# Mutating a nanobody against NifX

The target is the bacterial nitrogen fixation protein NifX.

Target sequence: MNTKITVEGDRSMNDAMKVAFATKDMEEINAHFGGAREFVVYNVSKEGFSLCEVIKTDTTGIEDDDKTDFRVRALRGVNIMYCESIGGTAAAKVIRAGIHPMKVNEPTLIEDILKSLVAMINSNPPPWIKRIIHMQTEHDIRQDRWAEGE

Starting nanobody, numbered sequentially along its chain: QVQLVESGGGLVQPGGSLRLSCAASGFTFSDYDMNWVRQPPGKGLEWVSDISWFGGYATYADSVEGRFTIIRDNDKKMVYLQMTSLKTEDTAVYYCARGSNTLLSPDWLAGLKYEGQGTQVTVSS

In silico complex, binder last:
């Protein structure tokens, strides 16, 4: 059963990072990864941020052992994922999928994180964000080369 | 109350090895990414490495990639920096620091928490 709902985003930001937020209200990062029913995904670049999609993760009828895998598959293509909390086993699976998990320790607005990420990309981002941007650029170059040289 | 205690520094010849340790207390260690930064003589802080709060993902500055390894032990609340093939350019005071877990400051390096006195590494013949 497919419970994913996608809202069309701004395609002019194709080289943006995708940042997901586990949320109950579309405003705050306030859901635990293991129980999150919604993730809101934004494209984030040096030009700004825009809503990419809203992912609904209804796990009714899914075995507990399979719920993490379901959520990880729903987040495919996401670079960074913010949540209120995440267990070690789930975090390991999220990381194997190429997603950097972030935990917040207190109520945090999604918009505040987005503004900070844009400002950070424009100044001096941490090395792991630089690495995400570099990996995205390298992947795009390889896809273009394969498309041209085939 | 937050305390980070660096140790393991010393004098070593070029090509040598050292292992730095950082003992953490006064905060929930497993909630934070941990970093090593260094301050060479007469220069500003230079980021060296970080390791994720869960321990499985590490990144390194280009200047130390392949020579340094960061390790954490959440049970013992320890961070280590295994340094090999040391160069004179690695001479610095080394600090461990807590990372931001929200990234709410665009100047993240200035926002790292440097609670210890550091440990001196001197690479000289």
């Amino acid at each position: 059963m497919n419970t994913k709902i996608t809202v069309e985003g701004d395609r002019s930001m194709n080289d943006a990072m995708k940042v997901a937020f586990a949320t109950k209200d579309m405003e705050e990062i306030n859901a635990h990864f293991g129980g999150a029913r919604e993730f809101v995904v934004y494209n984030v670049s040096k030009e700004g941020f825009s809503l990419c999609e809203v992912i609904k993760t209804d796990t009714t009828g899914i075995e507990d052992d399979d719920k993490t895998d379901f959520r990880v598959r729903a987040l495919r293509g996401v670079n960074i994922m913010y949540c209120e909390s995440i267990g070690g086993t789930a975090a390991a699976k999220v990381i194997r999928a190429g997603i950097h998990p972030m935990k917040v320790n207190e109520p945090t607005l999604i918009e505040d994180i987005l503004k900070s990420l844009v400002a950070m990309i424009n100044s001096n981002p941490p090395p792991w964000i630089k690495r995400i941007i570099h990996m995205q650029t390298e992947h795009d170059i390889r896809q273009d080369r394969w498309a041209e040289g085939e | 109350q937050v305390q980070l205690v660096e140790s393991g520094g010393g004098l070593v010849q070029p090509g040598g090895s050292l292992r730095l340790s950082c003992a953490a207390s006064g905060f929930t260690f497993s909630d934070y990414d941990m970093n090593w930064v260094r301050q060479p003589p007469g220069k500003g802080l230079e980021w060296v490495s970080d390791i994720s709060w869960f321990g499985g993902y590490a990144t390194y500055a280009d200047s130390v990639e392949g020579r340094f390894t960061i390790i954490r032990d959440n049970d013992k609340k320890m961070v280590y920096l295994q340094m090999t093939s040391l160069k004179t350019e690695d001479t610095a005071v080394y600090y461990c620091a807590r990372g931001s877990n929200t990234l709410l400051s665009p100047d993240w390096l200035a926002g790292l928490k440097y609670e210890g006195q550091g440990t001196q590494v001197t690479v000289s013949s």

All structures and binding outcomes here are computed rather than measured.

## Leucine in place of Phe54

Problem. The binder's Phe54 rests against target Ile95 and Pro101. Can leucine do the same job?

Solution. The mutation is predicted to be damaging, so the starting design remains the current lead. The candidate cannot be placed reliably on NifX, leaving no contacts to explain the result.

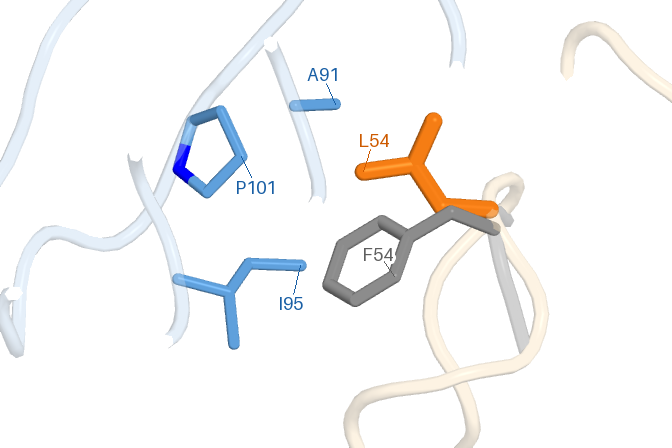
Leucine (orange) in place of the binder's Phe54 (gray), with target Ala91, Ile95 and Pro101 (blue). These views use one predicted model apiece and draw its polar contacts as dashes; the text follows the consensus of the predictions, so the two can differ.

## Tryptophan in place of Asn101, histidine in place of Pro106

Problem. Binder Asn101 grazes target Met102, Lys103 and Asn105, while binder Pro106 lies against target Ala119. What happens with tryptophan and histidine, respectively?

Solution. Together they are predicted to be damaging, and neither is kept. No dependable binding arrangement emerges. The larger rings may crowd the interface, but neither can be blamed individually.

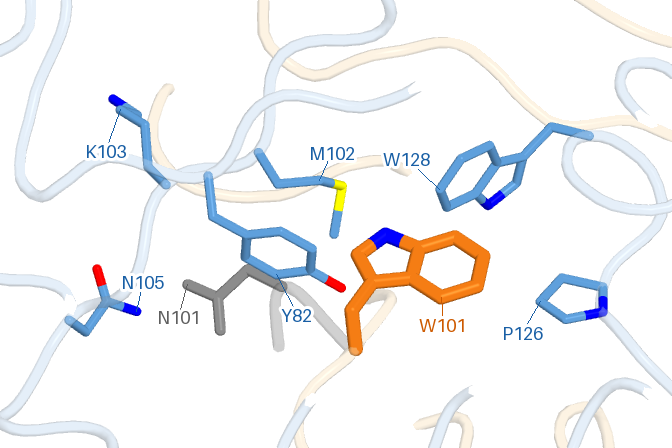
Tryptophan in place of Asn101, overlaid on the earlier design's pose, with target Met102, Lys103 and Asn105.

## Asparagine in place of Ser52, leucine in place of Tyr57

Problem. Binder Ser52 makes no lasting contact, and binder Tyr57 leans on target His100 and Arg131. How do asparagine at 52 and leucine at 57 fare?

Solution. The pair is predicted to be advantageous and is carried forward. Leu57 meets target Ile95 and His100, while Asn52 brushes both and Pro101. The binder's Phe54 leaves target Pro101 and gains Gly88, Ala91 and Ala92. These small helix residues probably let a flat ring lie close, though either mutation could be behind the shift.

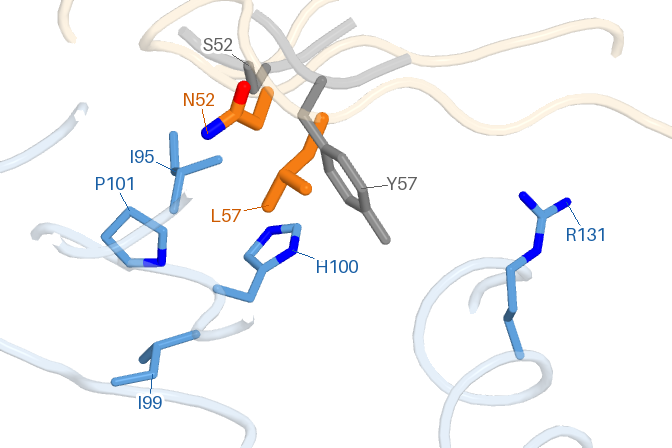
Leucine in place of Tyr57 and asparagine in place of Ser52, with target Ile95, His100, Pro101 and Arg131.

## Tyrosine in place of Trp108

Problem. The binder's Trp108 covers the target loop from Asn124 to Pro127, hydrogen bonding to the backbone of Asn124 and Pro125. Can tyrosine substitute?

Solution. Tyrosine is predicted to be tolerated, an essentially neutral change that is not adopted. It contacts target Met120 and Pro126 without the loop hydrogen bonds. A new salt bridge between binder Asp62 and target Arg131 may offset some of the loss.

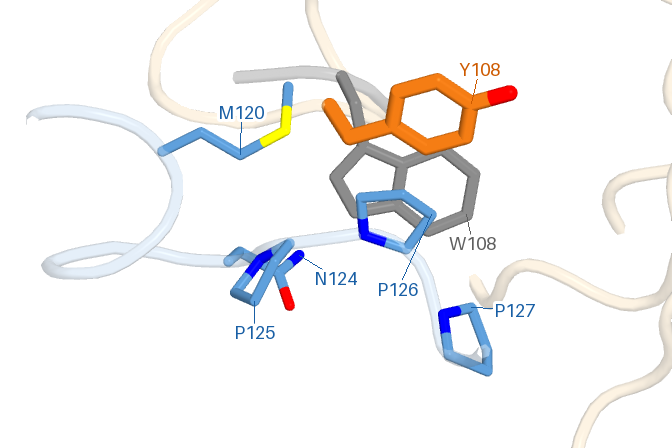
Tyrosine in place of Trp108, with target Met120 and Asn124 through Pro127.

## Aspartate in place of Phe54

Problem. Binder Phe54 now sits over target Gly88, Ala91, Ala92 and Ile95. What does aspartate do here?

Solution. This candidate is set aside, as the mutation is predicted to be damaging. Asp54 only skims target Gly88 and Ala91. This nonpolar patch probably offers a carboxylate nothing in return for shedding its water.

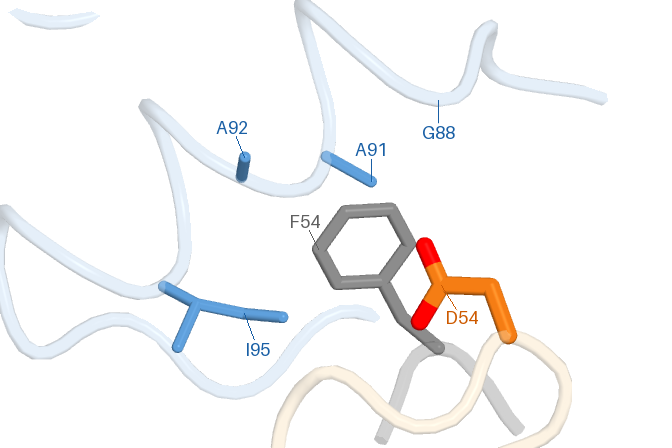
Aspartate in place of Phe54, with target Gly88, Ala91, Ala92 and Ile95.

## Arginine in place of Ser30 and Leu104

Problem. Binder Ser30 just reaches target Lys103. Binder Leu104 nestles against target Asp112 and Ile113, and its backbone hydrogen bonds to Ser116. What if both become arginine?

Solution. The combination is predicted to be damaging and is dropped. Arg30 stays marginal, while Arg104 trades leucine's contacts for a salt bridge with target Glu106. That may be a poor exchange, although the two mutations are not tested separately.

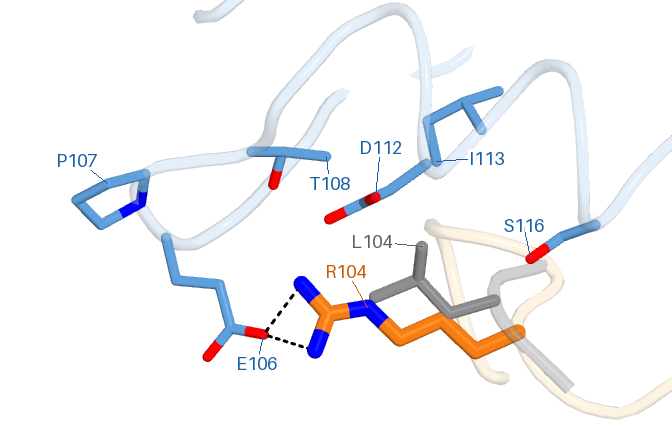
Arginine in place of Leu104, with target Glu106, Asp112, Ile113 and Ser116.

## Isoleucine in place of Trp108

Problem. Binder Trp108 still spans target Asn124 through Pro127. How does the branched, nonpolar isoleucine compare?

Solution. Isoleucine is predicted to be damaging, so tryptophan stays. Ile108 touches only target Pro126, and binder Phe54 loses part of its helix contact. Hydrophobicity alone seems insufficient, perhaps because prolines pair well with an aromatic face.

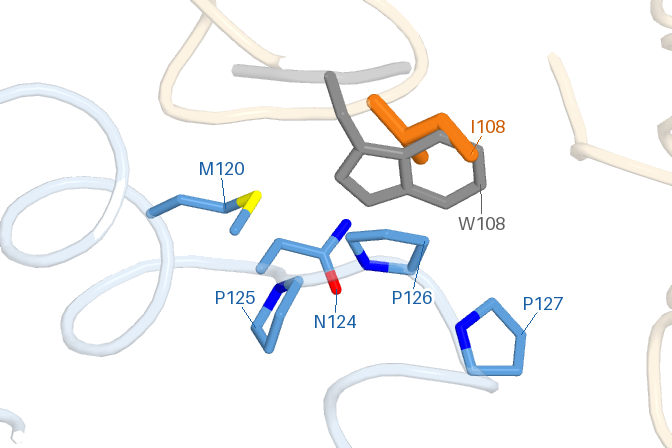
Isoleucine in place of Trp108, with target Met120 and Asn124 through Pro127.

## Asparagine in place of Ser105

Problem. Binder Ser105 makes only glancing contact with target Ser116 and Met120. Does asparagine make a difference?

Solution. It is predicted to be strongly advantageous, and this candidate becomes the current lead. The asparagine touches the same residues just as lightly. Elsewhere, binder Pro106 gains target Met120, and binder Asp62 pairs with target Arg131. The asparagine may help shape its own loop, but its direct contacts do not explain so large a gain.

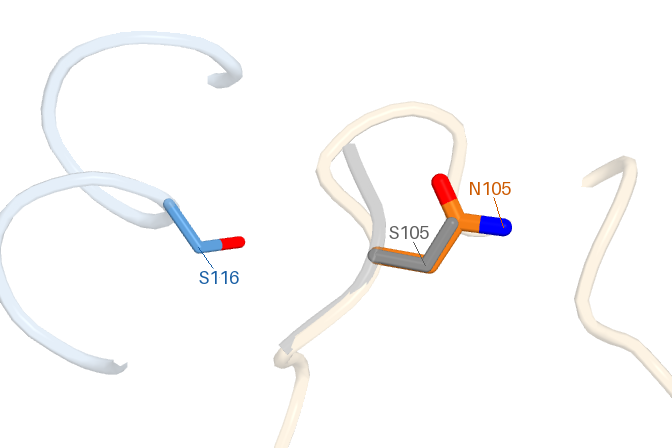
Asparagine in place of Ser105, with target Ser116.

## Tyrosine in place of Trp108, alongside binder Asn105

Problem. In the current lead, Trp108 lies across target Pro125, Pro126 and Pro127 and hydrogen bonds to the backbone of Asn124. How does tyrosine fare in this setting?

Solution. Here it is predicted to be severely damaging and is rejected. Tyr108 keeps only target Pro126. This time it does not settle against target Met120, and the salt bridge to target Arg131 disappears instead of forming. The earlier tolerance may have depended on such compensation.

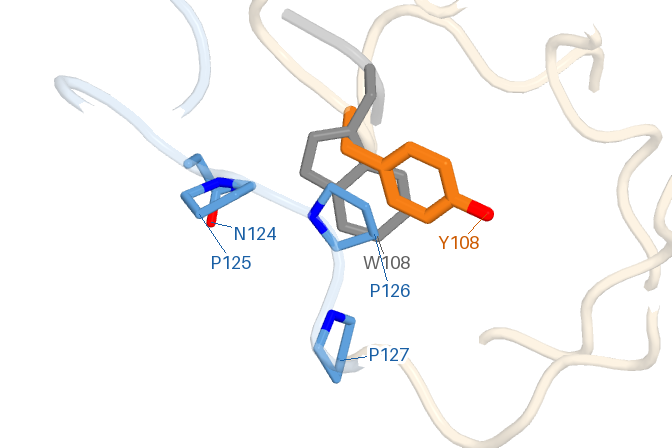
Tyrosine in place of Trp108, with target Asn124 through Pro127.

## Leucine in place of Phe54 and Thr102

Problem. Binder Phe54 covers target Gly88, Ala91, Ala92 and Ile95. Binder Thr102 contacts target Val104 and, through its backbone, hydrogen bonds to Tyr82. What follows from leucine at both positions?

Solution. The current lead stands, since the pair is predicted to be highly damaging. Leu54 retains only target Gly88 and Ala91, and Leu102 scarcely reaches target Tyr82. Both sites lose contacts, so either could contribute.

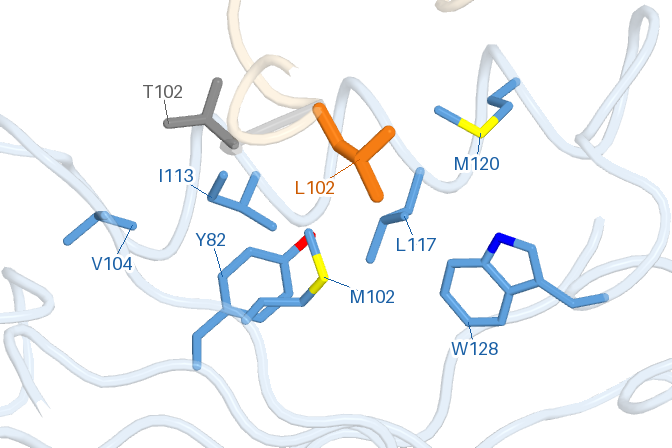
Leucine in place of Thr102, with target Tyr82, Met102 and Val104.

## Glycine in place of Asn52, serine in place of Pro106

Problem. Binder Asn52 brushes target Ile95, His100 and Pro101, while binder Pro106 presses on target Ser116, Ala119 and Met120. What is the effect of glycine and serine, respectively?

Solution. These mutations are predicted to be very damaging and are discarded. Gly52 has no stable contact, Ser106 loses target Ser116, and binder Phe54 slips back toward target Pro101. Both changes could loosen their loops, but their shares are unknown.

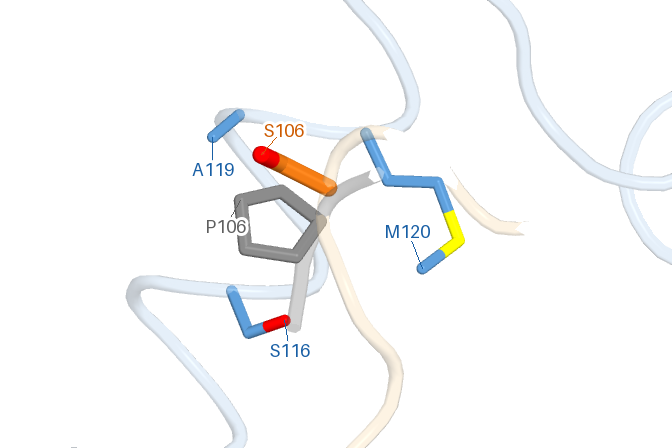
Serine in place of Pro106, with target Ser116, Ala119 and Met120.

## Alanine in place of Gly56

Problem. Binder Gly56 lies at the edge of contact with target Ile95. What does alanine's extra methyl group do?

Solution. Alanine is predicted to be advantageous and joins the current lead. Ala56 rests against target Ile95, plausibly filling a small nonpolar gap. The binder loses its salt bridge and hydrogen bond to target Arg131, suggesting that they are dispensable.

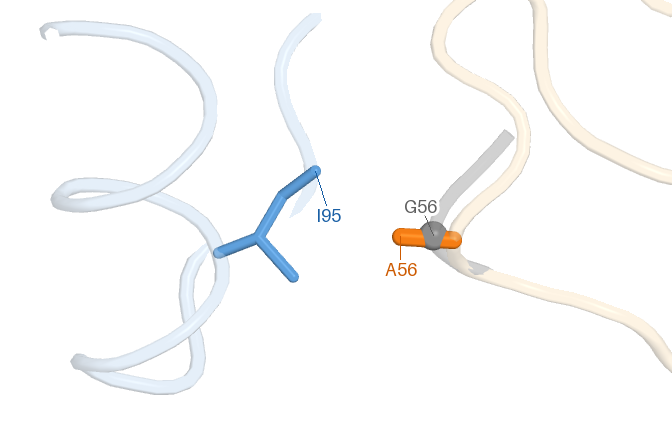
Alanine in place of Gly56, with target Ile95.

## Proline in place of Leu57

Problem. Binder Leu57 contacts target Ile95 and His100. How does proline serve here?

Solution. Leucine is retained, because proline is predicted to be damaging. Pro57 only grazes those residues, and binder Ala56 loses its hold on target Ile95. Binder Asn52 gains hydrogen bonds to target His100 and the Pro101 backbone, apparently too little to repay the lost packing.

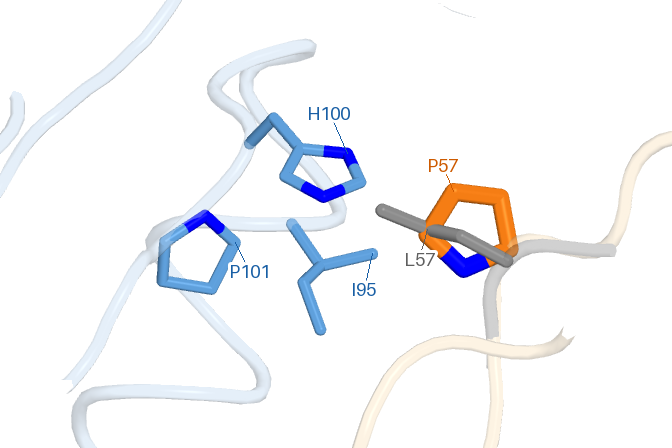
Proline in place of Leu57, with target Ile95, His100 and Pro101.

## Valine in place of Asn52

Problem. Binder Asn52 lightly touches target Ile95 and His100. What happens with valine?

Solution. The change is predicted to be damaging and is not kept. Val52 sits more firmly against target His100, but binder Phe54 abandons target Gly88, Ala91 and Ala92 for His100 and Pro101. The local gain probably costs a neighbor its better position.

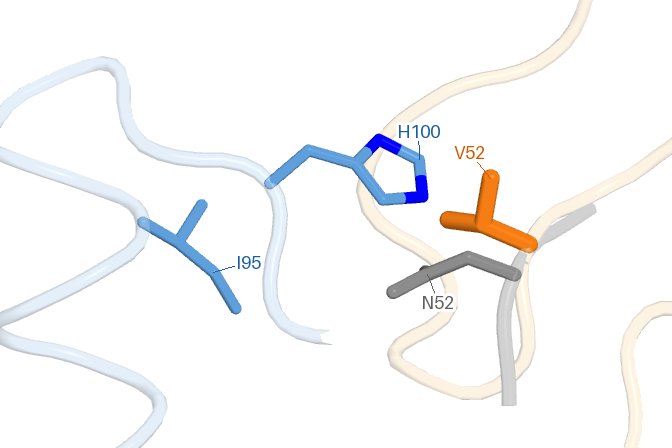
Valine in place of Asn52, with target Ile95 and His100.

## Glutamine in place of Ser30, serine in place of Asn101

Problem. Binder Ser30 skims target Lys103, and binder Asn101 hydrogen bonds to target Asn105. How do glutamine at 30 and serine at 101 compare?

Solution. Jointly they are predicted to be damaging, leaving the current lead unchanged. Gln30 remains peripheral, and Ser101 makes only faint contact with target Met102, Lys103 and Asn105. The missing hydrogen bond is a plausible cause, though it is not isolated.

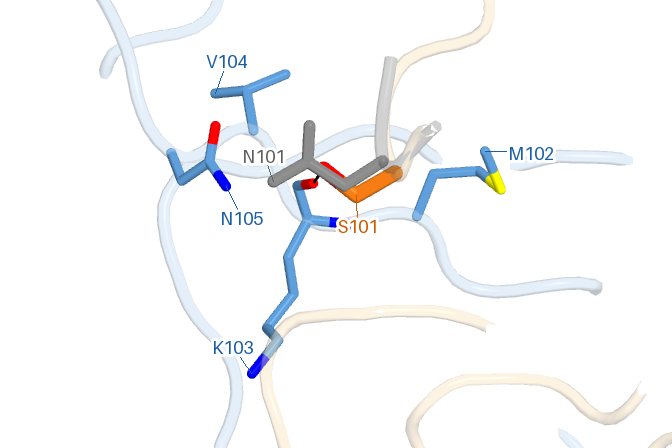
Serine in place of Asn101, with target Met102 through Asn105.

## What NifX wants from a binder

The best design carries asparagine in place of Ser52, alanine in place of Gly56, leucine in place of Tyr57 and asparagine in place of Ser105. Together these are predicted to be strongly advantageous over the start, with a confidently modelled interface.

Final sequence: QVQLVESGGGLVQPGGSLRLSCAASGFTFSDYDMNWVRQPPGKGLEWVSDINWFGALATYADSVEGRFTIIRDNDKKMVYLQMTSLKTEDTAVYYCARGSNTLLNPDWLAGLKYEGQGTQVTVSS

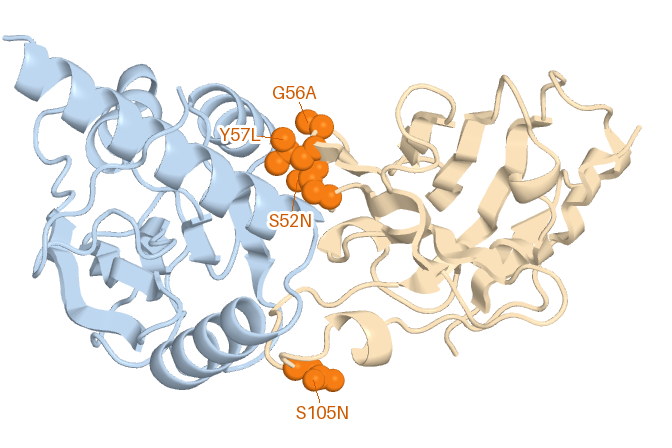
The final complex, with the target pale blue, the binder pale orange and side chains that differ from the start as orange spheres.

The predictions favor close nonpolar packing around target Gly88, Ala91, Ala92 and Ile95, supplied by phenylalanine at binder position 54, alanine at 56 and leucine at 57. On the target's proline-rich loop, they favor tryptophan at binder position 108, offering both a broad ring and a hydrogen bond donor. The binder's nonpolar Leu103, Leu104 and Pro106 cover the target helix from Asp112 to Met120.

Along target Pro101 to Asn105, the modelled interface combines packing by binder Trp53 and Thr102 with a salt bridge from binder Asp31 and hydrogen bonds from binder Tyr32 and Asn101. Asparagine is favored at binder positions 52 and 105 despite little direct contact.

The predictions disfavor aspartate or leucine at binder position 54, proline at 57 and, in most settings tried, smaller side chains at 108. They also argue against gaining a salt bridge or hydrogen bond at the expense of established packing.